Student: The target is an ArnR1-like winged helix-turn-helix domain-containing protein from the TACK group.

Target sequence: MTSEIFPNPIDISISERRSKLDILITVLKSIQGGMDKPTRIMYAANMSWNSTQKVFADLLRQELIYVTEEQGARRAKKRYHLTDKGMNVLDYFQGASSLLNA

Starting minibinder: SRRRRQLRRIKRLLEPIKRERRRALARRAGEGEDEEVEEMAAMVEIEIDDDFLSRYSIRELVEIAFTYLYYWILQ

Modelled complex:
Amino acid sequence: MTSEIFPNPIDISISERRSKLDILITVLKSIQGGMDKPTRIMYAANMSWNSTQKVFADLLRQELIYVTEEQGARRAKKRYHLTDKGMNVLDYFQGASSLLNA
Amino acid sequence: SRRRRQLRRIKRLLEPIKRERRRALARRAGEGEDEEVEEMAAMVEIEIDDDFLSRYSIRELVEIAFTYLYYWILQ
Repeated sequence: MTSEIFPNPIDISISERRSKLDILITVLKSIQGGMDKPTRIMYAANMSWNSTQKVFADLLRQELIYVTEEQGARRAKKRYHLTDKGMNVLDYFQGASSLLNA
Repeated sequence: SRRRRQLRRIKRLLEPIKRERRRALARRAGEGEDEEVEEMAAMVEIEIDDDFLSRYSIRELVEIAFTYLYYWILQ
């Protein structure tokens, strides 16, 4: 009789953080597709305004996006853009994803 | 073959991210341990060779790549 325990070198709990990654990737994809206005990105990602602001803060902190402000109107208008790091993250994700869909 | 090509693509994805995580892990080791640091250490110690690649399906290997990406973007 034998009883063996095979340790998984990758903890399953790590994969549960995948949903956070998917949210960040969805926003990055929206920006890559040409959306630079925060309300358009919010609607495309199907998020509340509060959630959108938290995601933008995370993406800015991680240097995946940067923000510019346009002048000329009575209200400042923020525009969001991918950094080189943000584009590389999307490339990596899409490369990995394509292996599942090949 | 198709599987061998997929495994080469996965290996190319995993090796560069592992190197960046090793560097990040070394910087964080003195800040105190938590579950995420321990999990990252385990992932960095995994050798990606033919034996490792043969133990997992393509889907499982892609999940490992997503996990490395997650830790890369948290830096």

Tutor: All structures and changes in binding here are computed predictions, not laboratory measurements.

Student: What does the binder replacement F66A do in round one?

Tutor: Phe66 is in helix 4, its contacts unknown because the starting design has no reliable placement on the target. The modelled interaction gets weaker. The variant is also unplaced, so contacts cannot explain why.

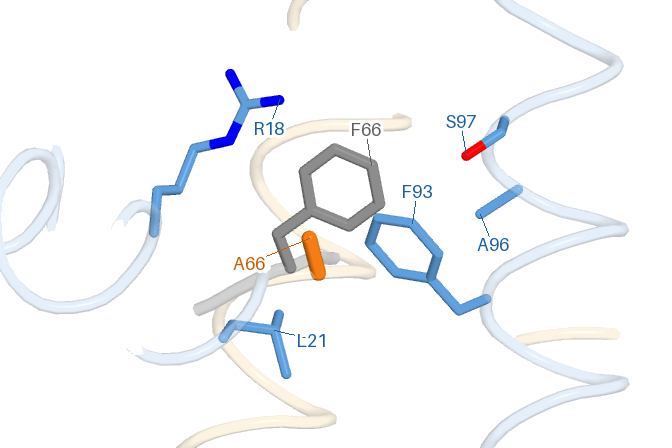
F66A with target Arg18, Leu21 and Phe93; old side chains are gray, new ones orange and target residues blue. Only one of the repeated predictions is pictured each time, with dashes for its possible hydrogen bonds; the text counts only contacts that most of the models share.

Student: And I58V, L69Y and Y70E together?

Tutor: All sit in helix 4, with no known partners. Again the modelled interaction weakens, and no single replacement can be blamed.

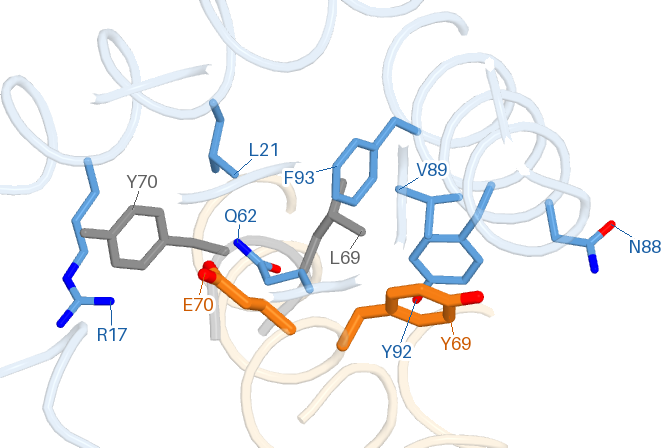
L69Y and Y70E with target Arg17, Leu21 and Tyr92.

Student: What about R9S, L14A and A65Y?

Tutor: The first two are in helix 1, the third in helix 4. The modelled interaction gets weaker, still without a trustworthy pose to interpret.

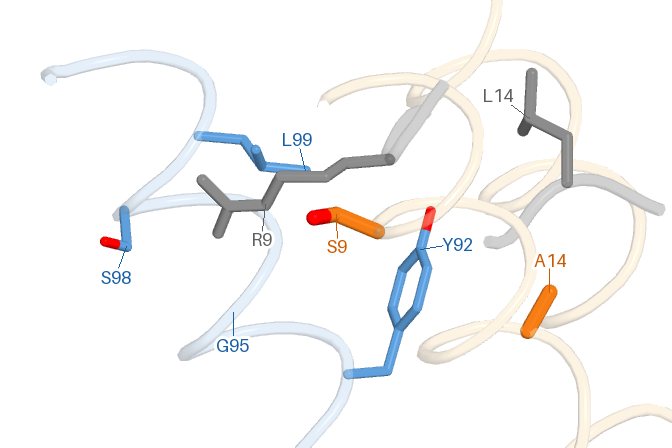
R9S and L14A with target Tyr92, Ser98 and Leu99.

Student: How does Y68R fare?

Tutor: It trades an aromatic ring in helix 4 for a positive charge. The modelled interaction is about the same.

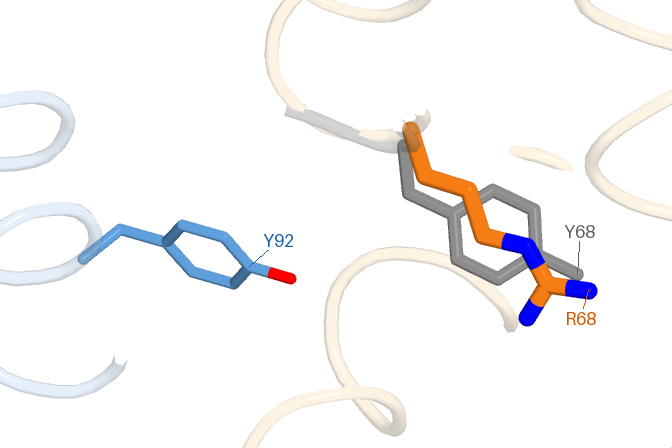
Y68R with target Tyr92.

Student: And F66L?

Tutor: This removes the ring but keeps a sizeable hydrophobic side chain. The modelled interaction hardly changes, and the binder remains unplaced.

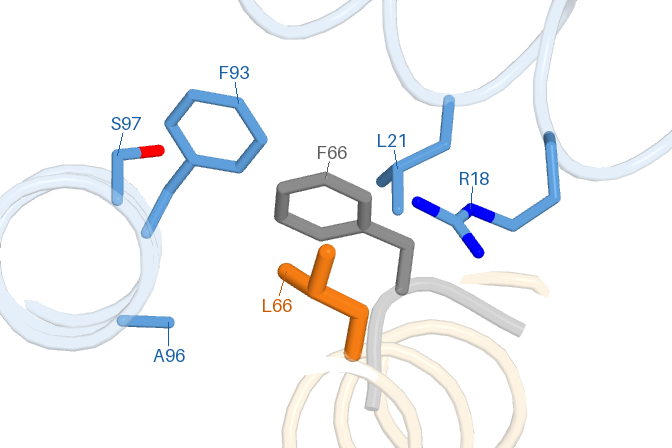
F66L with target Leu21 and Phe93.

Student: What does L14M do?

Tutor: It puts a more flexible hydrophobic residue in helix 1, leaving the modelled interaction much as it was.

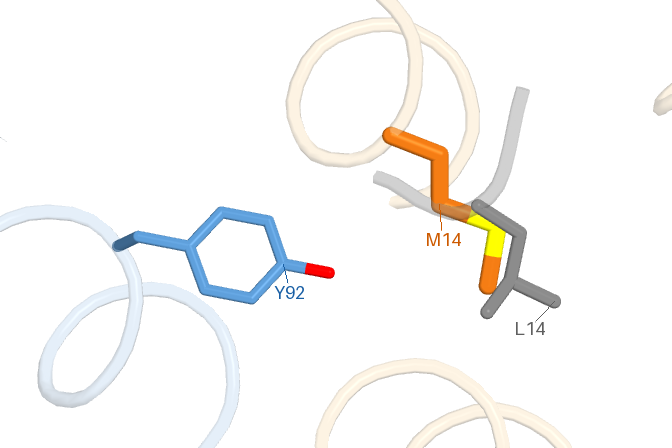
L14M with target Tyr92.

Student: And I73A?

Tutor: Trimming this helix 4 side chain makes little difference to the modelled interaction. The starting design is still the incumbent.

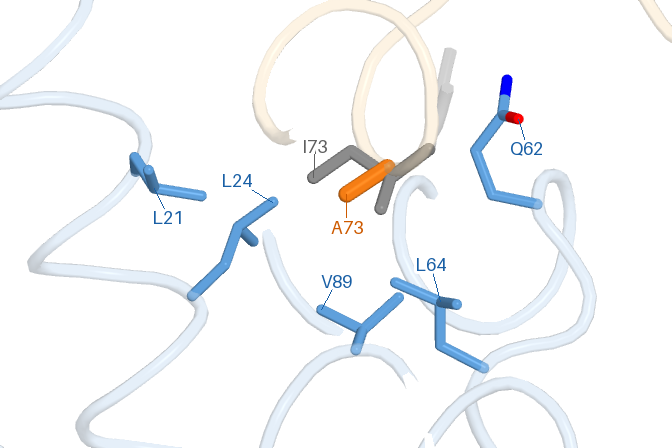
I73A with target Leu21, Leu64 and Val89.

Student: What happens with L13I?

Tutor: Leu13 is in helix 1, its partners unknown. The modelled interaction gets stronger, making this the incumbent. The binder now has a credible pose, with Ile13 against target Tyr92, Gly95 and Ala96. Isoleucine branches closer to the backbone, which may suit the shallow surface left by glycine and alanine.

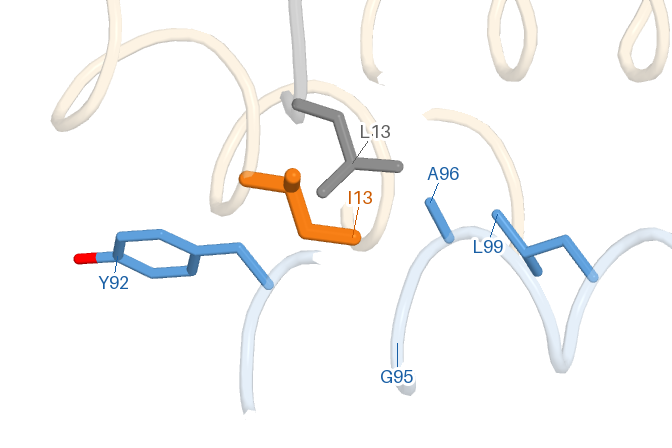
L13I with target Tyr92, Gly95 and Ala96.

Student: Round nine applies F66L to this incumbent. What follows?

Tutor: Here Phe66 rests against target Arg18, Leu21, Phe93, Ala96 and Ser97. The modelled interaction weakens and the placement becomes uncertain. Leucine probably cannot span this patch as a ring does, a cost perhaps hidden earlier, when there was no settled pose to lose.

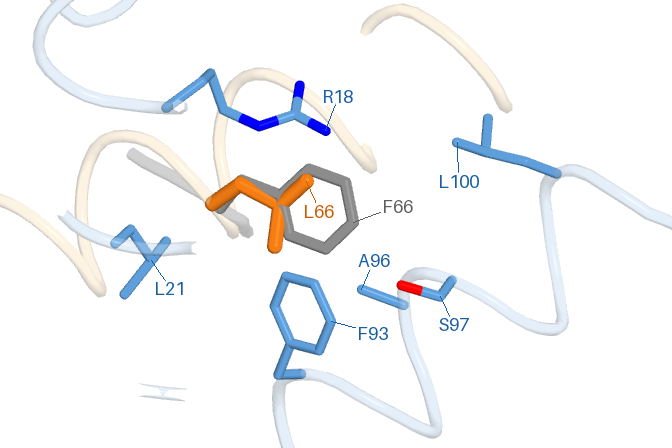
F66L with target Arg18, Leu21, Phe93 and Ser97.

Student: How about Y56W, V62L and L74F?

Tutor: Tyr56, in a loop, grazes target Glu4 and Phe6. In helix 4, Val62 meets target Ala96, Leu99 and Leu100, while Leu74 has no consistent partner. The modelled interaction gets much weaker, with no dependable pose. All three side chains grow, so crowding is plausible, perhaps at position 62.

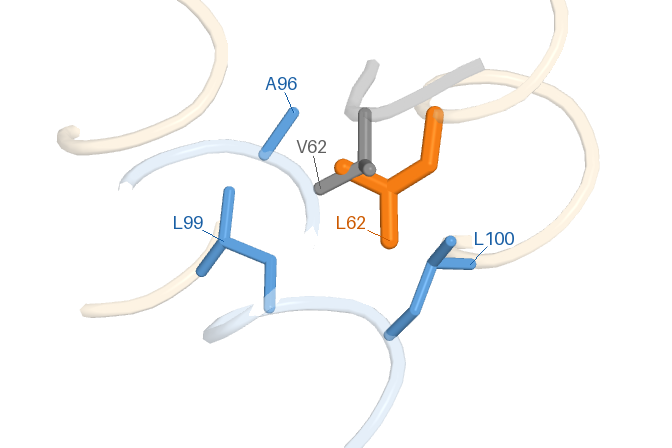
V62L with target Ala96, Leu99 and Leu100.

Student: And P16G?

Tutor: Pro16, in helix 1, leans on target Tyr92. The modelled interaction gets much stronger, and the replacement is kept. Gly16's backbone hydrogen-bonds to that tyrosine, and binder Glu20 gains a hydrogen bond to target Asn88. Removing proline's rigid ring may let the helix settle better against the target.

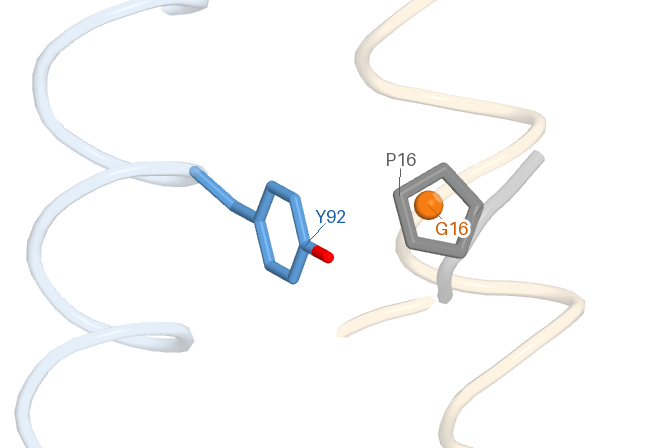
P16G with target Tyr92.

Student: What do I13L, A42V, R59F and F66W do?

Tutor: Ile13 touches target Tyr92, Gly95 and Ala96, and Ala42, in helix 2, has no lasting contact. In helix 4, Arg59 meets target Leu100, while Phe66 reaches target Arg18, Leu21, Phe93, Ser97 and Leu100. The modelled interaction weakens sharply, leaving no clear pose. Undoing L13I probably contributes, and tryptophan may be too bulky, but the effects are inseparable.

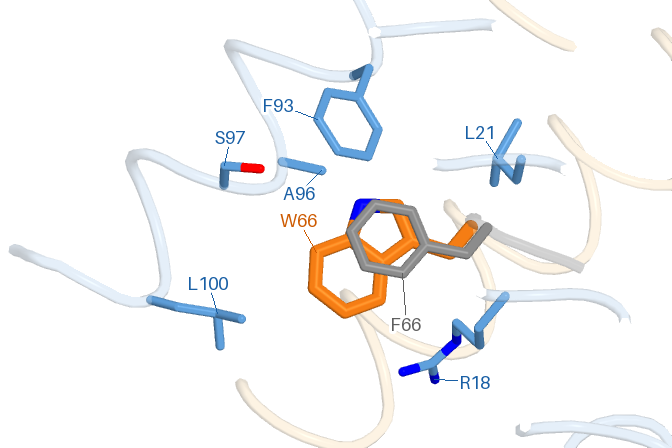
F66W with target Arg18, Phe93 and Leu100.

Student: And Q6K, I17L, Y56Q and Y71F?

Tutor: In helix 1, Gln6 touches target Leu99 and Ile17 touches target Tyr92. Neither Tyr56 nor helix 4's Tyr71 has a stable partner. A stronger modelled interaction carries all four forward.

Lys6 keeps the Leu99 contact and hydrogen-bonds to the target backbone at Leu99 and Asn101. Leu17 stays on target Tyr92, Phe71 reaches target Arg17, and Gln56 remains free. Binder Ile58 takes over from Val62 on target Leu99, while the hydrogen bonds from Gly16 and Glu20 disappear. The new contacts may outweigh those losses.

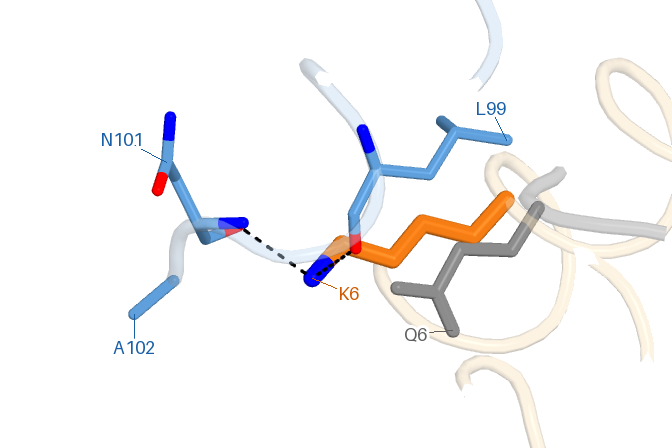
Q6K with target Leu99 and Asn101.

Student: What about M40L, Y70A and W72E?

Tutor: Met40, in helix 2, has no regular partner. In helix 4, Tyr70 lies against target Arg17, and Trp72 covers target Lys85, Val89 and Tyr92. The modelled interaction is about level, so the incumbent stays.

Ala70 touches target Arg17 and Leu21, while Leu40 and Glu72 hold no contact. Binder Ile73 loses target Leu64, and Leu74 loses target Leu24. The contacts don't explain why this costs so little.

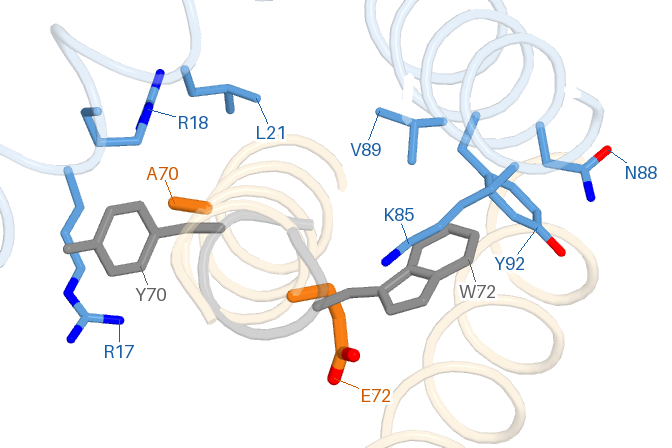
Y70A and W72E with target Arg17, Lys85, Val89 and Tyr92.

Student: How do I10L, V62Q, F71W and I73L fare?

Tutor: Ile10, in helix 1, meets target Leu99, and Val62 meets target Ala96 and Leu100. Phe71 touches target Arg17, and Ile73 nestles among target Leu21, Leu64 and Val89. The modelled interaction becomes far weaker, and the binder cannot be reliably placed. Burying polar glutamine against hydrophobic residues is one possible cause.

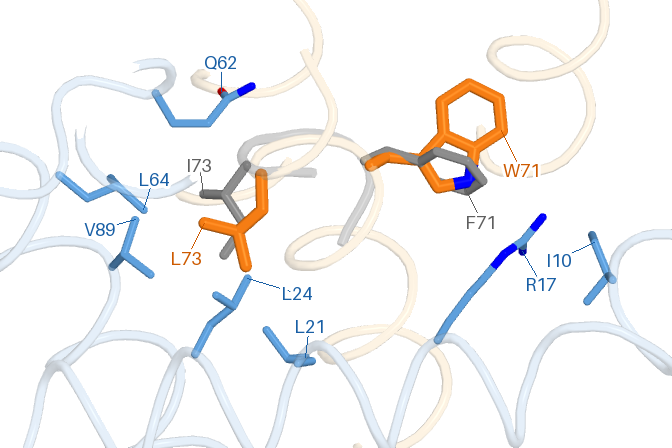
I73L and F71W with target Arg17, Leu21, Leu64 and Val89.

Student: And L17R, F52M, F71W and I73T?

Tutor: Leu17 rests on target Tyr92 and Phe52, in helix 3, on target Ile5; Phe71 and Ile73 sit as just described. The modelled interaction weakens greatly, with no settled pose. Added polarity at 17 and 73 may spoil hydrophobic packing. F71W is shared with the previous round but isolated in neither.

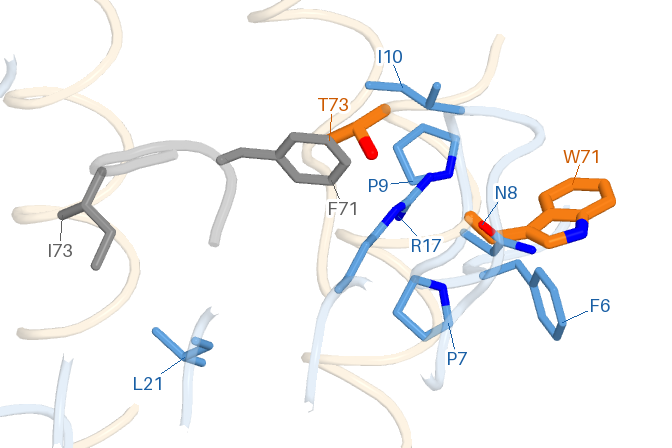
I73T and F71W, laid onto the earlier design's pose, with target Phe6, Arg17 and Leu21.

Student: What does F66Q do?

Tutor: Phe66 currently contacts target Arg18, Phe93 and Ser97. The modelled interaction gets weaker. Gln66 retains only Phe93 of these, and binder Glu63 loses its salt bridge to target Arg18. The ring may both fill the patch and help position that arginine.

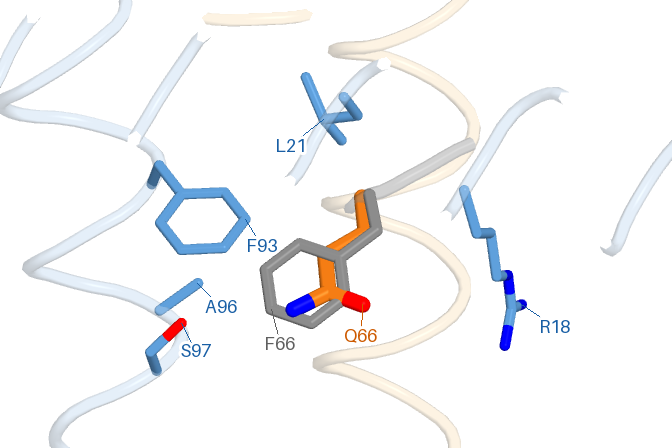
F66Q with target Arg18, Phe93 and Ser97.

Student: How about E20K, Q56Y and F66Y?

Tutor: Glu20, in helix 1, just brushes target Tyr92, Gln56 is free, and Phe66 sits as before. The modelled interaction strengthens, giving a new incumbent.

Tyr66 lies against target Arg18, Leu21 and Phe93. Lys20 only skims target Asn88 and Tyr92, as Tyr56 does target Ile5. In binder helix 2, Glu36 and Glu39 gain salt bridges to target Arg17, and Trp72 adds target Asn88. Those charge pairs may explain the gain, though no one replacement can be credited.

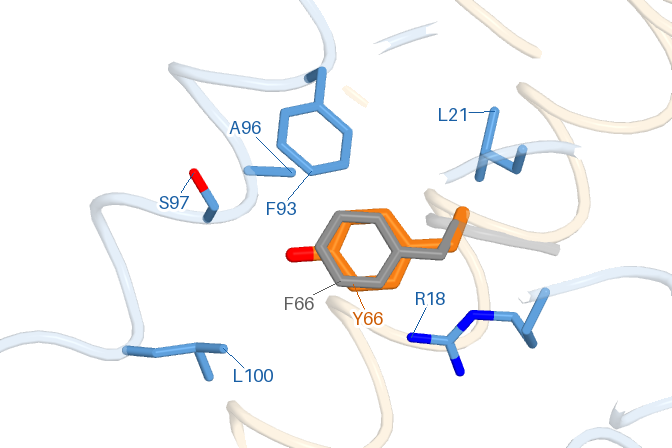
F66Y with target Arg18, Leu21 and Phe93.

Student: And I10V, Y66W, L69H and I73V?

Tutor: Ile10 touches target Leu99, and Tyr66 the patch just described. Leu69 sits among target Leu21, Val89, Tyr92 and Phe93, and Ile73 among target Leu21, Leu64 and Val89. The modelled interaction gets much weaker, and the pose becomes unreliable. Histidine's polarity, tryptophan's bulk and the shorter valines could each disturb the packing.

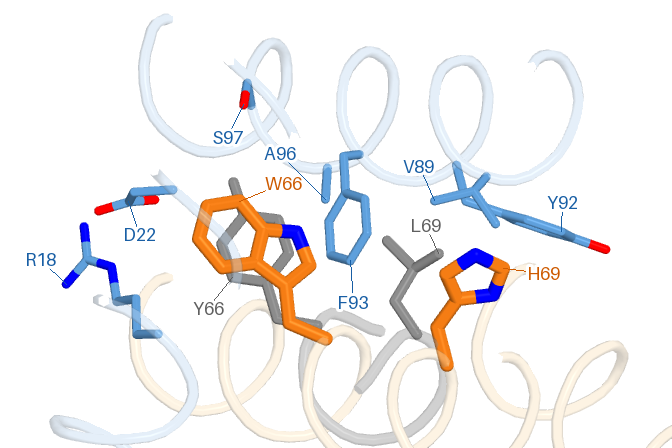
Y66W and L69H with target Arg18, Val89, Tyr92 and Phe93.

Student: Which design comes out best overall?

Tutor: The one from round eighteen, carrying Q6K, L13I, P16G, I17L, E20K, F66Y and Y71F, with position 56 back to tyrosine. Its interface is confidently predicted, and its modelled interaction is much stronger than the starting design's.

Final sequence: SRRRRKLRRIKRILEGLKRKRRRALARRAGEGEDEEVEEMAAMVEIEIDDDFLSRYSIRELVEIAYTYLYFWILQ

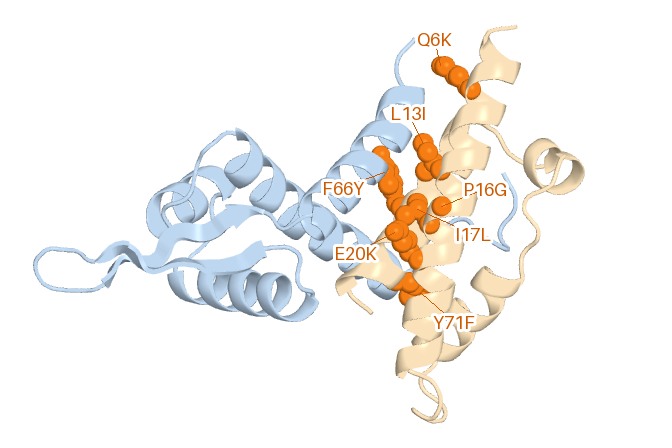
The final complex, with the target pale blue, the binder pale orange and side chains that differ from the start as orange spheres.

Student: So what does this target want from a binder?

Tutor: The predictions favor a largely hydrophobic face built from binder helices 1 and 4. In helix 1, the clearest evidence supports isoleucine at 13, against target Tyr92, Gly95 and Ala96, and glycine over proline at 16. Binder Lys6, Arg9 and Ile10 gather around target Leu99, the first two adding hydrogen bonds.

In helix 4, they favor phenylalanine or tyrosine at 66, against target Arg18 and Phe93. Aliphatic Val62, Leu69, Ile73 and Leu74 cover the hydrophobic surface that includes target Leu21, Val89 and Leu100. Acidic binder residues at 36, 39 and 63 pair with target Arg17 and Arg18, though their value is inferred from contacts alone. The rings at 70 and 72 appear more dispensable.

The predictions disfavor alanine, leucine or glutamine at 66. Tryptophan at 66 or 71 and polar residues at 17, 62, 69 or 73 also look risky, but that evidence comes only from combined replacements.